The target is an NPCBM/NEW2 domain-containing protein from Pseudonocardiaceae.

Target sequence: MELDTSNGDTGPGDGPPIVIGGVKYAKGLGAHAPSVIEYYTDSRCTSVTADVGIDDGQGTNGTGTFEIWADGRKVTDSATVTNQMPAKALSADVTGATFVRLVTTDAGDNKNYDHTDWGNARITCS

Starting binder sequence: QHTYDLSDVRFAEDLNRRLRAEFPAREYYGVPSYMLVDDDGRPVVIVLSEYAEGASPRVVAFLRRLVRDAYRAAAAAQ

Structure prediction before any mutation:
């Protein structure tokens, strides 16, 4: 997981800016497909939002899906997204959840390490 | 209620030390855990870890227990 950068090389802190469909995001999470980022929220949170997509730095043939899970239930997903598509806005009601997961998949392209971005990823909590 | 950027987290040194004491890196993927705090320093969320699909259920169960305990300890210290 990269903070406010896309997932670049294998080294920490070396990721380029988050750019999805030509739009730059100053805040967000750079990940790869497949991956799971899991949060302990102690039932204090109500919503998660993000603009998701394949990072423009991926080059070609990037595919993936983005899912938001509240405990054992998938709340929402992006369906399949591909390289250079505009970001999709996801909004998930996670009220009552103890654990929240941000999940990326490779959408069956069988290539590891697709550069997946959670642009402007935010959580609302009490 | 407050809205927080999920990228505004800081490294959770004690949590990561506990993970390394219990499991070799290959079992928990070696990804550091983070903590998001409010303006008063109280914990809002703890990032358990980033892991690939198919992580060992034993490791995941341990991580979830460890993070809950760490969250409660941090909240009580405030």
């Amino acid at each position: 997981m990269e903070l406010d950068t896309s997932n670049g090389d294998t080294g920490p802190g070396d990721g380029p800016p988050i750019v999805i469909g030509g739009v730059k995001y100053a805040k967000g999470l750079g990940a790869h497909a497949p991956s799971v980022i899991e949060y302990y929220t102690d039932s204090r949170c109500t919503s998660v939002t993000a603009d998701v997509g394949i990072d423009d730095g991926q080059g070609t043939n990037g595919t993936g899906t983005f899912e938001i899970w509240a405990d054992g239930r998938k709340v929402t997903d992006s369906a399949t997204v591909t390289n250079q598509m505009p970001a999709k806005a996801l909004s998930a009601d996670v009220t009552g959840a103890t654990f929240v997961r941000l999940v990326t998949t490779d959408a069956g392209d069988n290539k590891n390490y697709d550069h997946t971005d959670w642009g402007n990823a935010r959580i609302t909590c009490s | 209620q407050h809205t927080y950027d999920l990228s505004d987290v800081r490294f959770a040194e004690d949590l990561n030390r506990r993970l390394r004491a219990e499991f070799p890196a290959r079992e928990y993927y070696g990804v550091p855990s983070y903590m998001l705090v409010d303006d008063d320093g109280r914990p809002v969320v703890i990032v358990l870890s980033e892991y690939a699909e198919g992580a060992s259920p034993r490791v995941v169960a341990f991580l979830r227990r460890l993070v809950r305990d760490a969250y409660r300890a941090a909240a009580a210290a405030q």

All structures and outcomes described here were predicted by computation, and none was measured.

## Trial 1: S7Y and P43D

In the binder's loops, Ser7 hydrogen-bonded to target Asp4, and Pro43 made a backbone hydrogen bond to target Arg44. Replacing both ranked worse than the starting design. Tyr7 lay against target Leu3, Lys27, Gly28 and Leu29, but Asp43 found no lasting partner, and binder Ile46 lost its backbone bond to target Tyr40. The added packing may not have repaid the lost bonds.

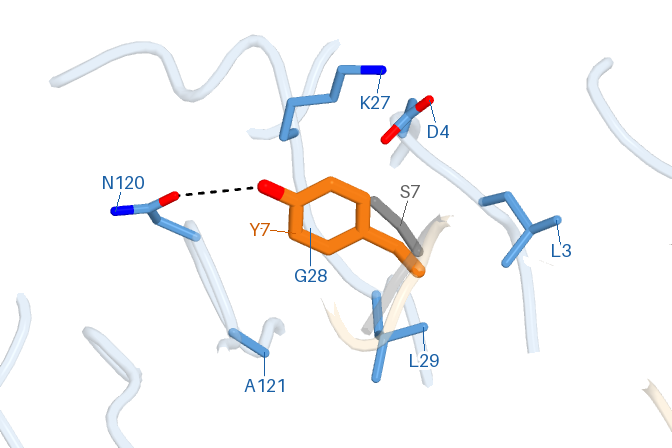
S7Y near target Asp4, Lys27 and Leu29, with the old side chain gray, the new one orange and the target blue. These views use one predicted model apiece and draw its polar contacts as dashes; the text follows the consensus of the predictions, so the two can differ.

## Trial 2: T3I and Y51P

Thr3, in the binder's first strand, touched target Arg122 and hydrogen-bonded to target Thr124. Binder loop residue Tyr51 bonded to target Glu38 and the backbone of Val36. The ranking was essentially unchanged. Ile3 retained the Arg122 contact, while Pro51, lacking an amide hydrogen, only grazed Val36. The lost hydrogen bonds appeared dispensable.

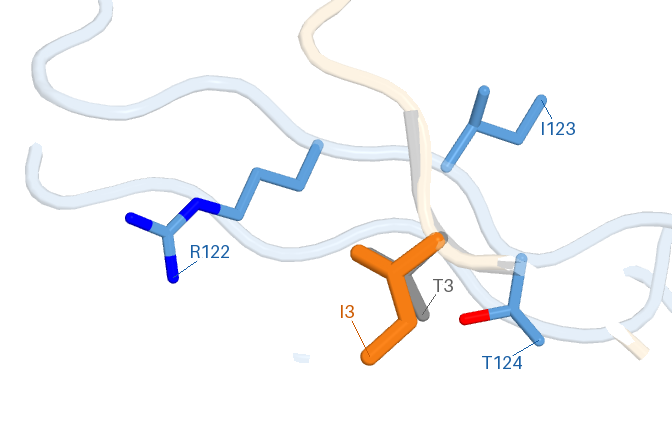
T3I beside target Arg122, Ile123 and Thr124.

## Trial 3: L6W and Y34W

Binder Leu6 nestled among target Tyr39, Ala121, Arg122 and Ile123, and Tyr34, in the second strand, touched target Met1. The pair gave a predicted loss. Both tryptophans kept these contacts, and Trp6 also reached target Leu29 and Val48. Crowding is possible, but the contacts offer no clear explanation.

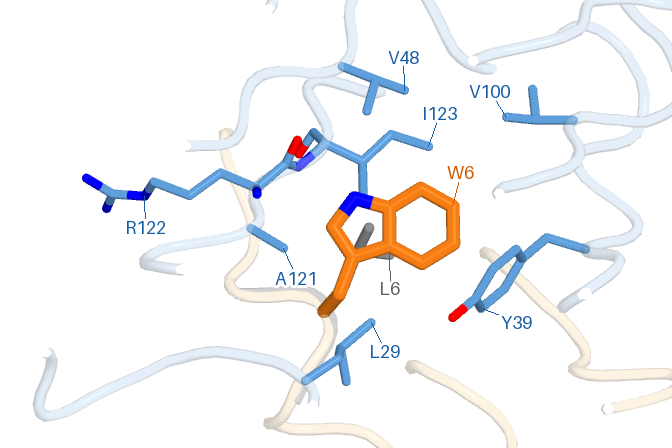
L6W among target Leu29, Tyr39, Val48 and Ile123.

## Trial 4: Q1W

The binder's N-terminal Gln1 rested against target Thr124, Cys125 and Ser126. With tryptophan there, predicted affinity decreased. Trp1 exchanged target Thr124 for Thr46, suggesting that the bulky ring fitted poorly along the end of this strand.

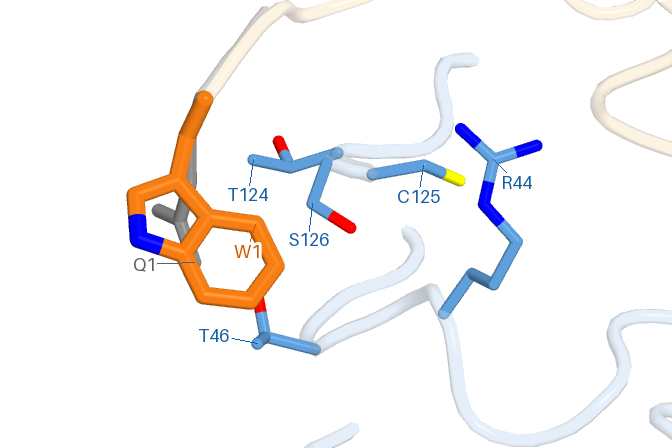
Q1W near target Thr46, Thr124, Cys125 and Ser126.

## Trial 5: T3I and Y51A

Binder Thr3 contacted target Arg122 and Thr124, and binder Tyr51 contacted target Val36 and Glu38. This pair ranked about level with the starting design. Ile3 again kept only Arg122, and Ala51 scarcely reached Val36, reinforcing the inference that the tyrosine ring contributed little.

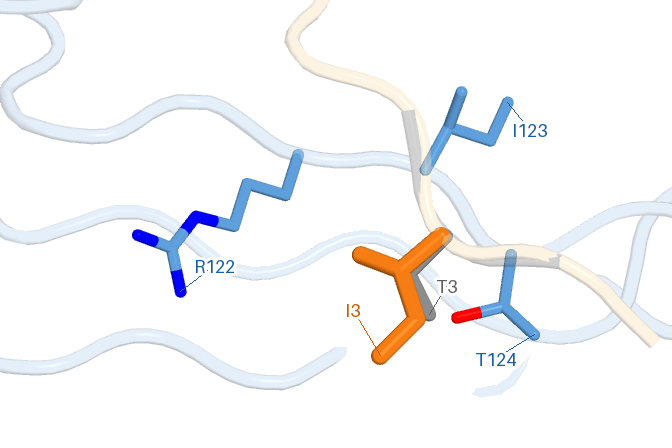
T3I alongside target Arg122 and Thr124.

## Trial 6: Q1K and V44I

Binder Gln1 lay along target Thr124 to Ser126, while Val44, in the third strand, touched target Cys125. The substitutions were predicted to weaken binding. Ile44 stayed against Cys125, but Lys1 lost it. A poorer fit around this cysteine is plausible, though either substitution could have been responsible.

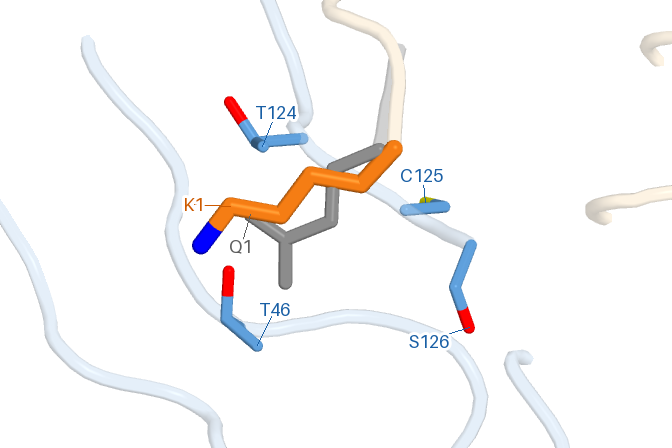
Q1K near target Thr124, Cys125 and Ser126.

## Trial 7: L48E

Binder loop residue Leu48 bonded to the backbone of target Glu38 and leaned against that residue, Tyr39, Tyr40 and Phe99. Predicted affinity hardly moved. Glu48 gave up the packing and approached the like charge of Glu38, yet kept the backbone bond. The main chain probably mattered more than the side chain here.

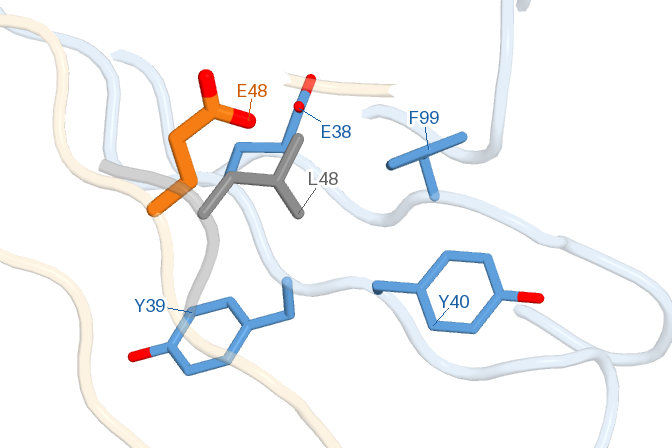
L48E near target Glu38, Tyr39, Tyr40 and Phe99.

## Trial 8: R68Y

Arg68, in the binder's second helix, lay against target Tyr40. The variant ranked much as before. Tyr68 made no persistent contact, but binder Ile46 and Leu63 now met Tyr40, perhaps compensating.

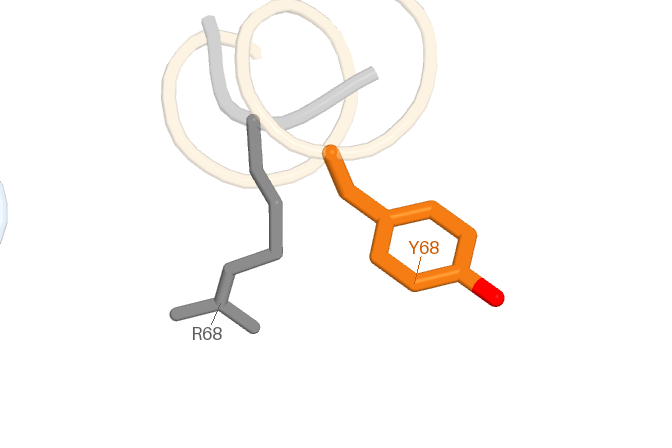
R68Y, with the old binder overlaid on the new pose and no target residue near enough to draw.

## Trial 9: D5L and L6Y

Binder Asp5 touched target Lys27 and formed a salt bridge with Arg122, while binder Leu6 occupied the site between target Tyr39, Ala121 and Ile123. The result was a predicted loss. Leu5 moved into that site, Tyr6 merely brushed target Leu3 and Lys27, and binder Tyr4 lost its backbone bond to Ile123. The strand had apparently slipped out of register.

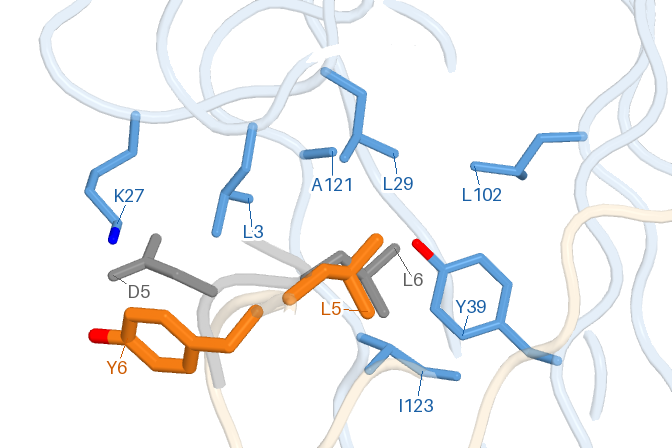
D5L and L6Y near target Lys27, Tyr39, Ala121 and Ile123.

## Trial 10: Q1L

Leucine replaced binder Gln1, which bordered target Thr124, Cys125 and Ser126. Predicted binding was unaffected. Leu1 preserved all these contacts, unlike tryptophan or lysine, so moderate size may have mattered more than polarity. No substitution had yet been kept.

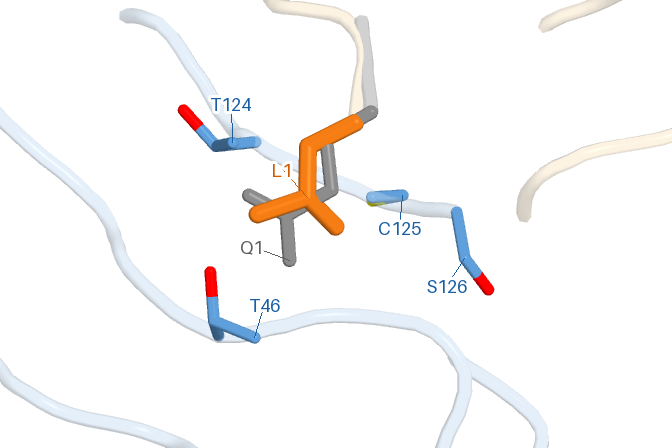
Q1L beside target Thr124, Cys125 and Ser126.

## Trial 11: A75R

Ala75, near the end of the binder's second helix, had no regular contact with the target. Arginine there ranked better, and the variant became the best design so far. Arg75 lay against target Arg44, which lost its hydrogen bonds to binder Pro43 and Tyr71. Arginines can stack their flat guanidinium groups despite their like charge, which may explain the predicted gain.

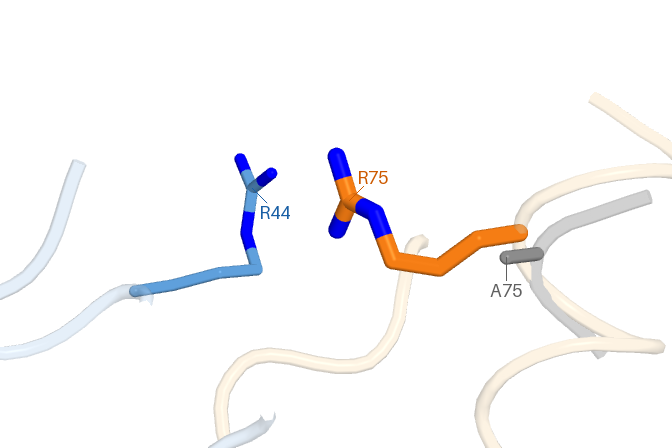
A75R beside target Arg44.

## Trial 12: Y51P and R64W

Binder Tyr51 contacted target Val36 and Glu38. Arg64, in the second helix, formed a salt bridge with target Glu38 and touched Phe99, close to Arg101. The pair ranked worse than the best design so far. Pro51 made only glancing contact, and Trp64 settled against target Glu38, Tyr40 and Phe99 as binder Leu48 lost its packing. Y51P had been tolerated in trial 2, so suspicion fell on the bulky tryptophan, although it was not tested alone.

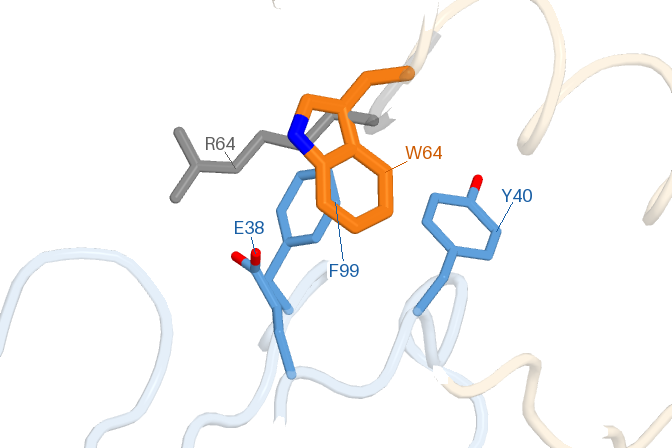
R64W near target Glu38, Tyr40 and Phe99.

## Trial 13: R75K

Binder Arg75 rested against target Arg44. Exchanging it for lysine decreased predicted affinity. Lys75 gained a salt bridge to target Asp42 but remained near the charge of Arg44 without packing against it. Positive charge alone seemed insufficient, consistent with a role for arginine's flat group.

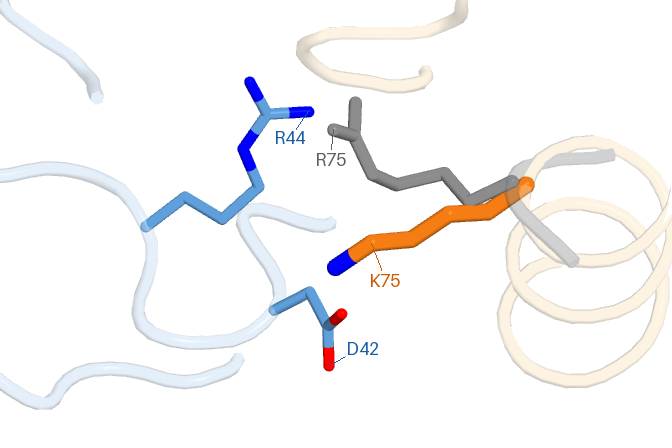
R75K near target Asp42 and Arg44.

## Trial 14: V45S

Val45, in the binder's third strand, touched target Thr41. Serine was predicted to weaken binding. Ser45 hydrogen-bonded to the backbone of target Tyr40 but lost Thr41. Valine's branched, nonpolar side chain favors strands and probably suited this position better.

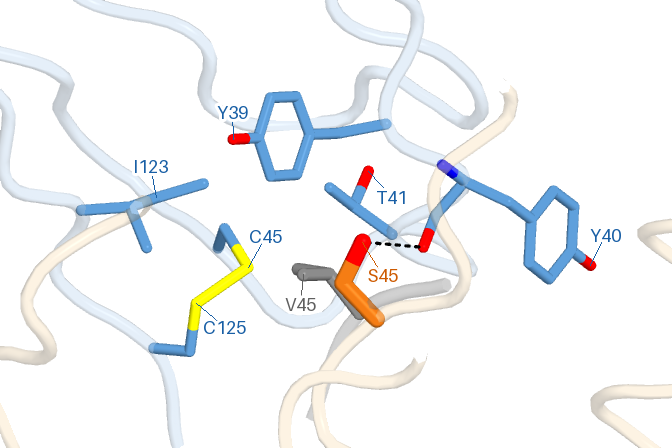
V45S near target Tyr39, Tyr40 and Thr41.

## Trial 15: S49P and V60L

Binder loop residue Ser49 now only skimmed target Val36, Ile37 and Glu38, and Val60, in the second helix, lightly touched Glu38. Together the substitutions gave a predicted gain and joined A75R in the best design so far. Neither new residue held a target contact, although binder Glu50 gained a hydrogen bond to target Ser35, and binder Val45 reached target Tyr39. Proline may have stiffened the loop, or leucine stabilized the helix, but their contributions could not be separated.

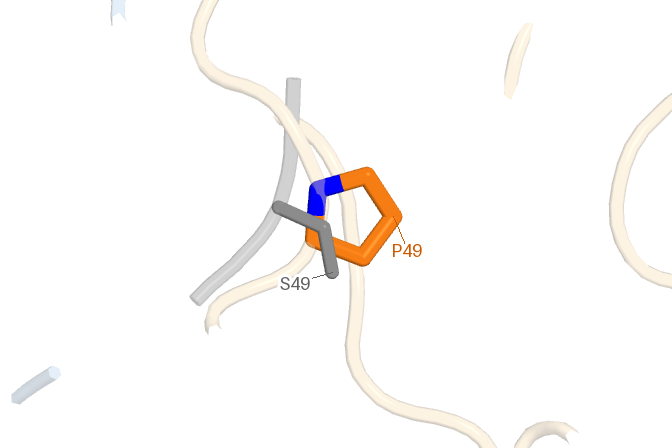
S49P, with no target residue near enough to draw.

## Trial 16: L48R and Y71K

Binder Leu48 contacted target Glu38, while Tyr71, in the second helix, spread across target Tyr40, Asp42 and Arg44. The predicted loss was large. Arg48 kept just the backbone bond, and Lys71 touched only the like-charged Arg44. Position 48 had tolerated glutamate, so losing the Tyr71 ring was a plausible cause, though Arg48 may also have contributed.

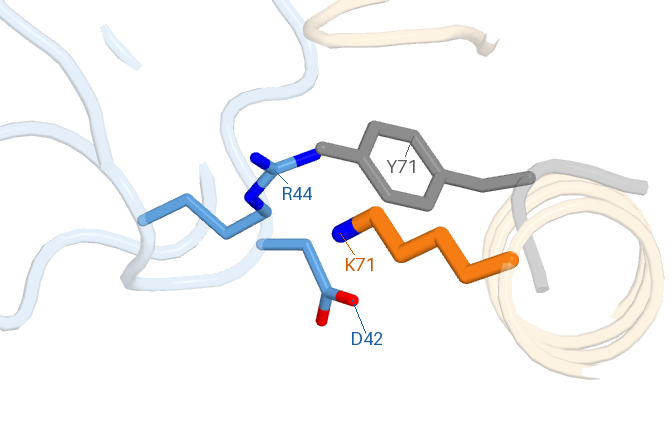
Y71K near target Asp42 and Arg44, with the old binder overlaid on the new pose.

## Trial 17: R68I

Binder Arg68 still lay against target Tyr40. Isoleucine left the ranking about the same and was not kept. Ile68 touched target Tyr40 and Phe99, but binder Arg72 lost its bonds to target Tyr40 and Asp42, and binder Arg75 its packing with Arg44. These changes may have offset each other.

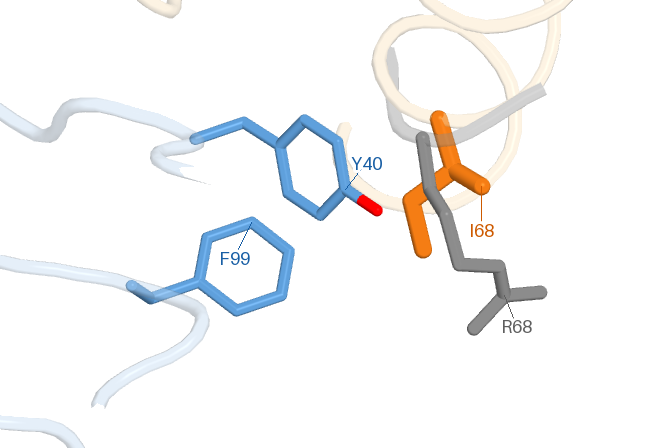
R68I beside target Tyr40 and Phe99.

## The final design

The best design overall carried S49P, V60L and A75R. It ranked far better than the starting design, and its interface was predicted with confidence.

Final binder sequence: QHTYDLSDVRFAEDLNRRLRAEFPAREYYGVPSYMLVDDDGRPVVIVLPEYAEGASPRVLAFLRRLVRDAYRAARAAQ

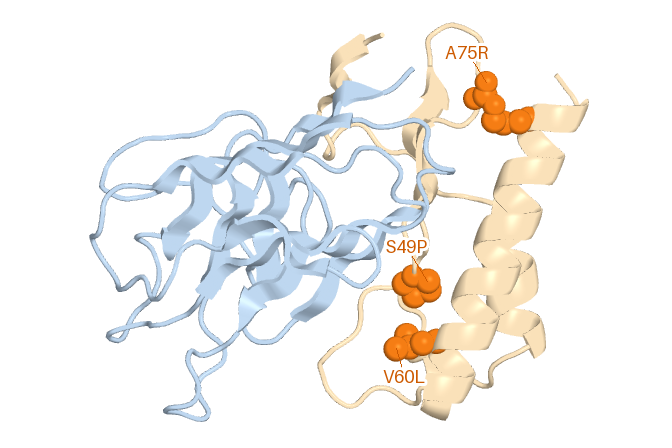
The final complex, with the target pale blue, the binder pale orange and the substituted side chains as orange spheres.

## What the target wants

The predictions favored backbone pairing along two stretches of the target: binder His2, Tyr4 and Leu6 with target Cys125, Ile123 and Ala121, and binder Ile46, Leu48 and Tyr51 with target Tyr40, Glu38 and Val36. Among binder side chains, they favored Asp5 beside target Arg122, leucine at position 6, a medium-sized residue at position 1 and valine rather than serine at 45. On the helix, they favored aromatic Tyr71 across target Tyr40, Asp42 and Arg44, and arginine rather than alanine or lysine at 75. Pro49 and Leu60 helped as a pair, apparently indirectly.

Binder positions 3, 51 and 68 tolerated the replacements tried, and 48 accepted glutamate. The predictions disfavored every variant that introduced tryptophan, the pair that appeared to shift the first strand and, most strongly, L48R with Y71K.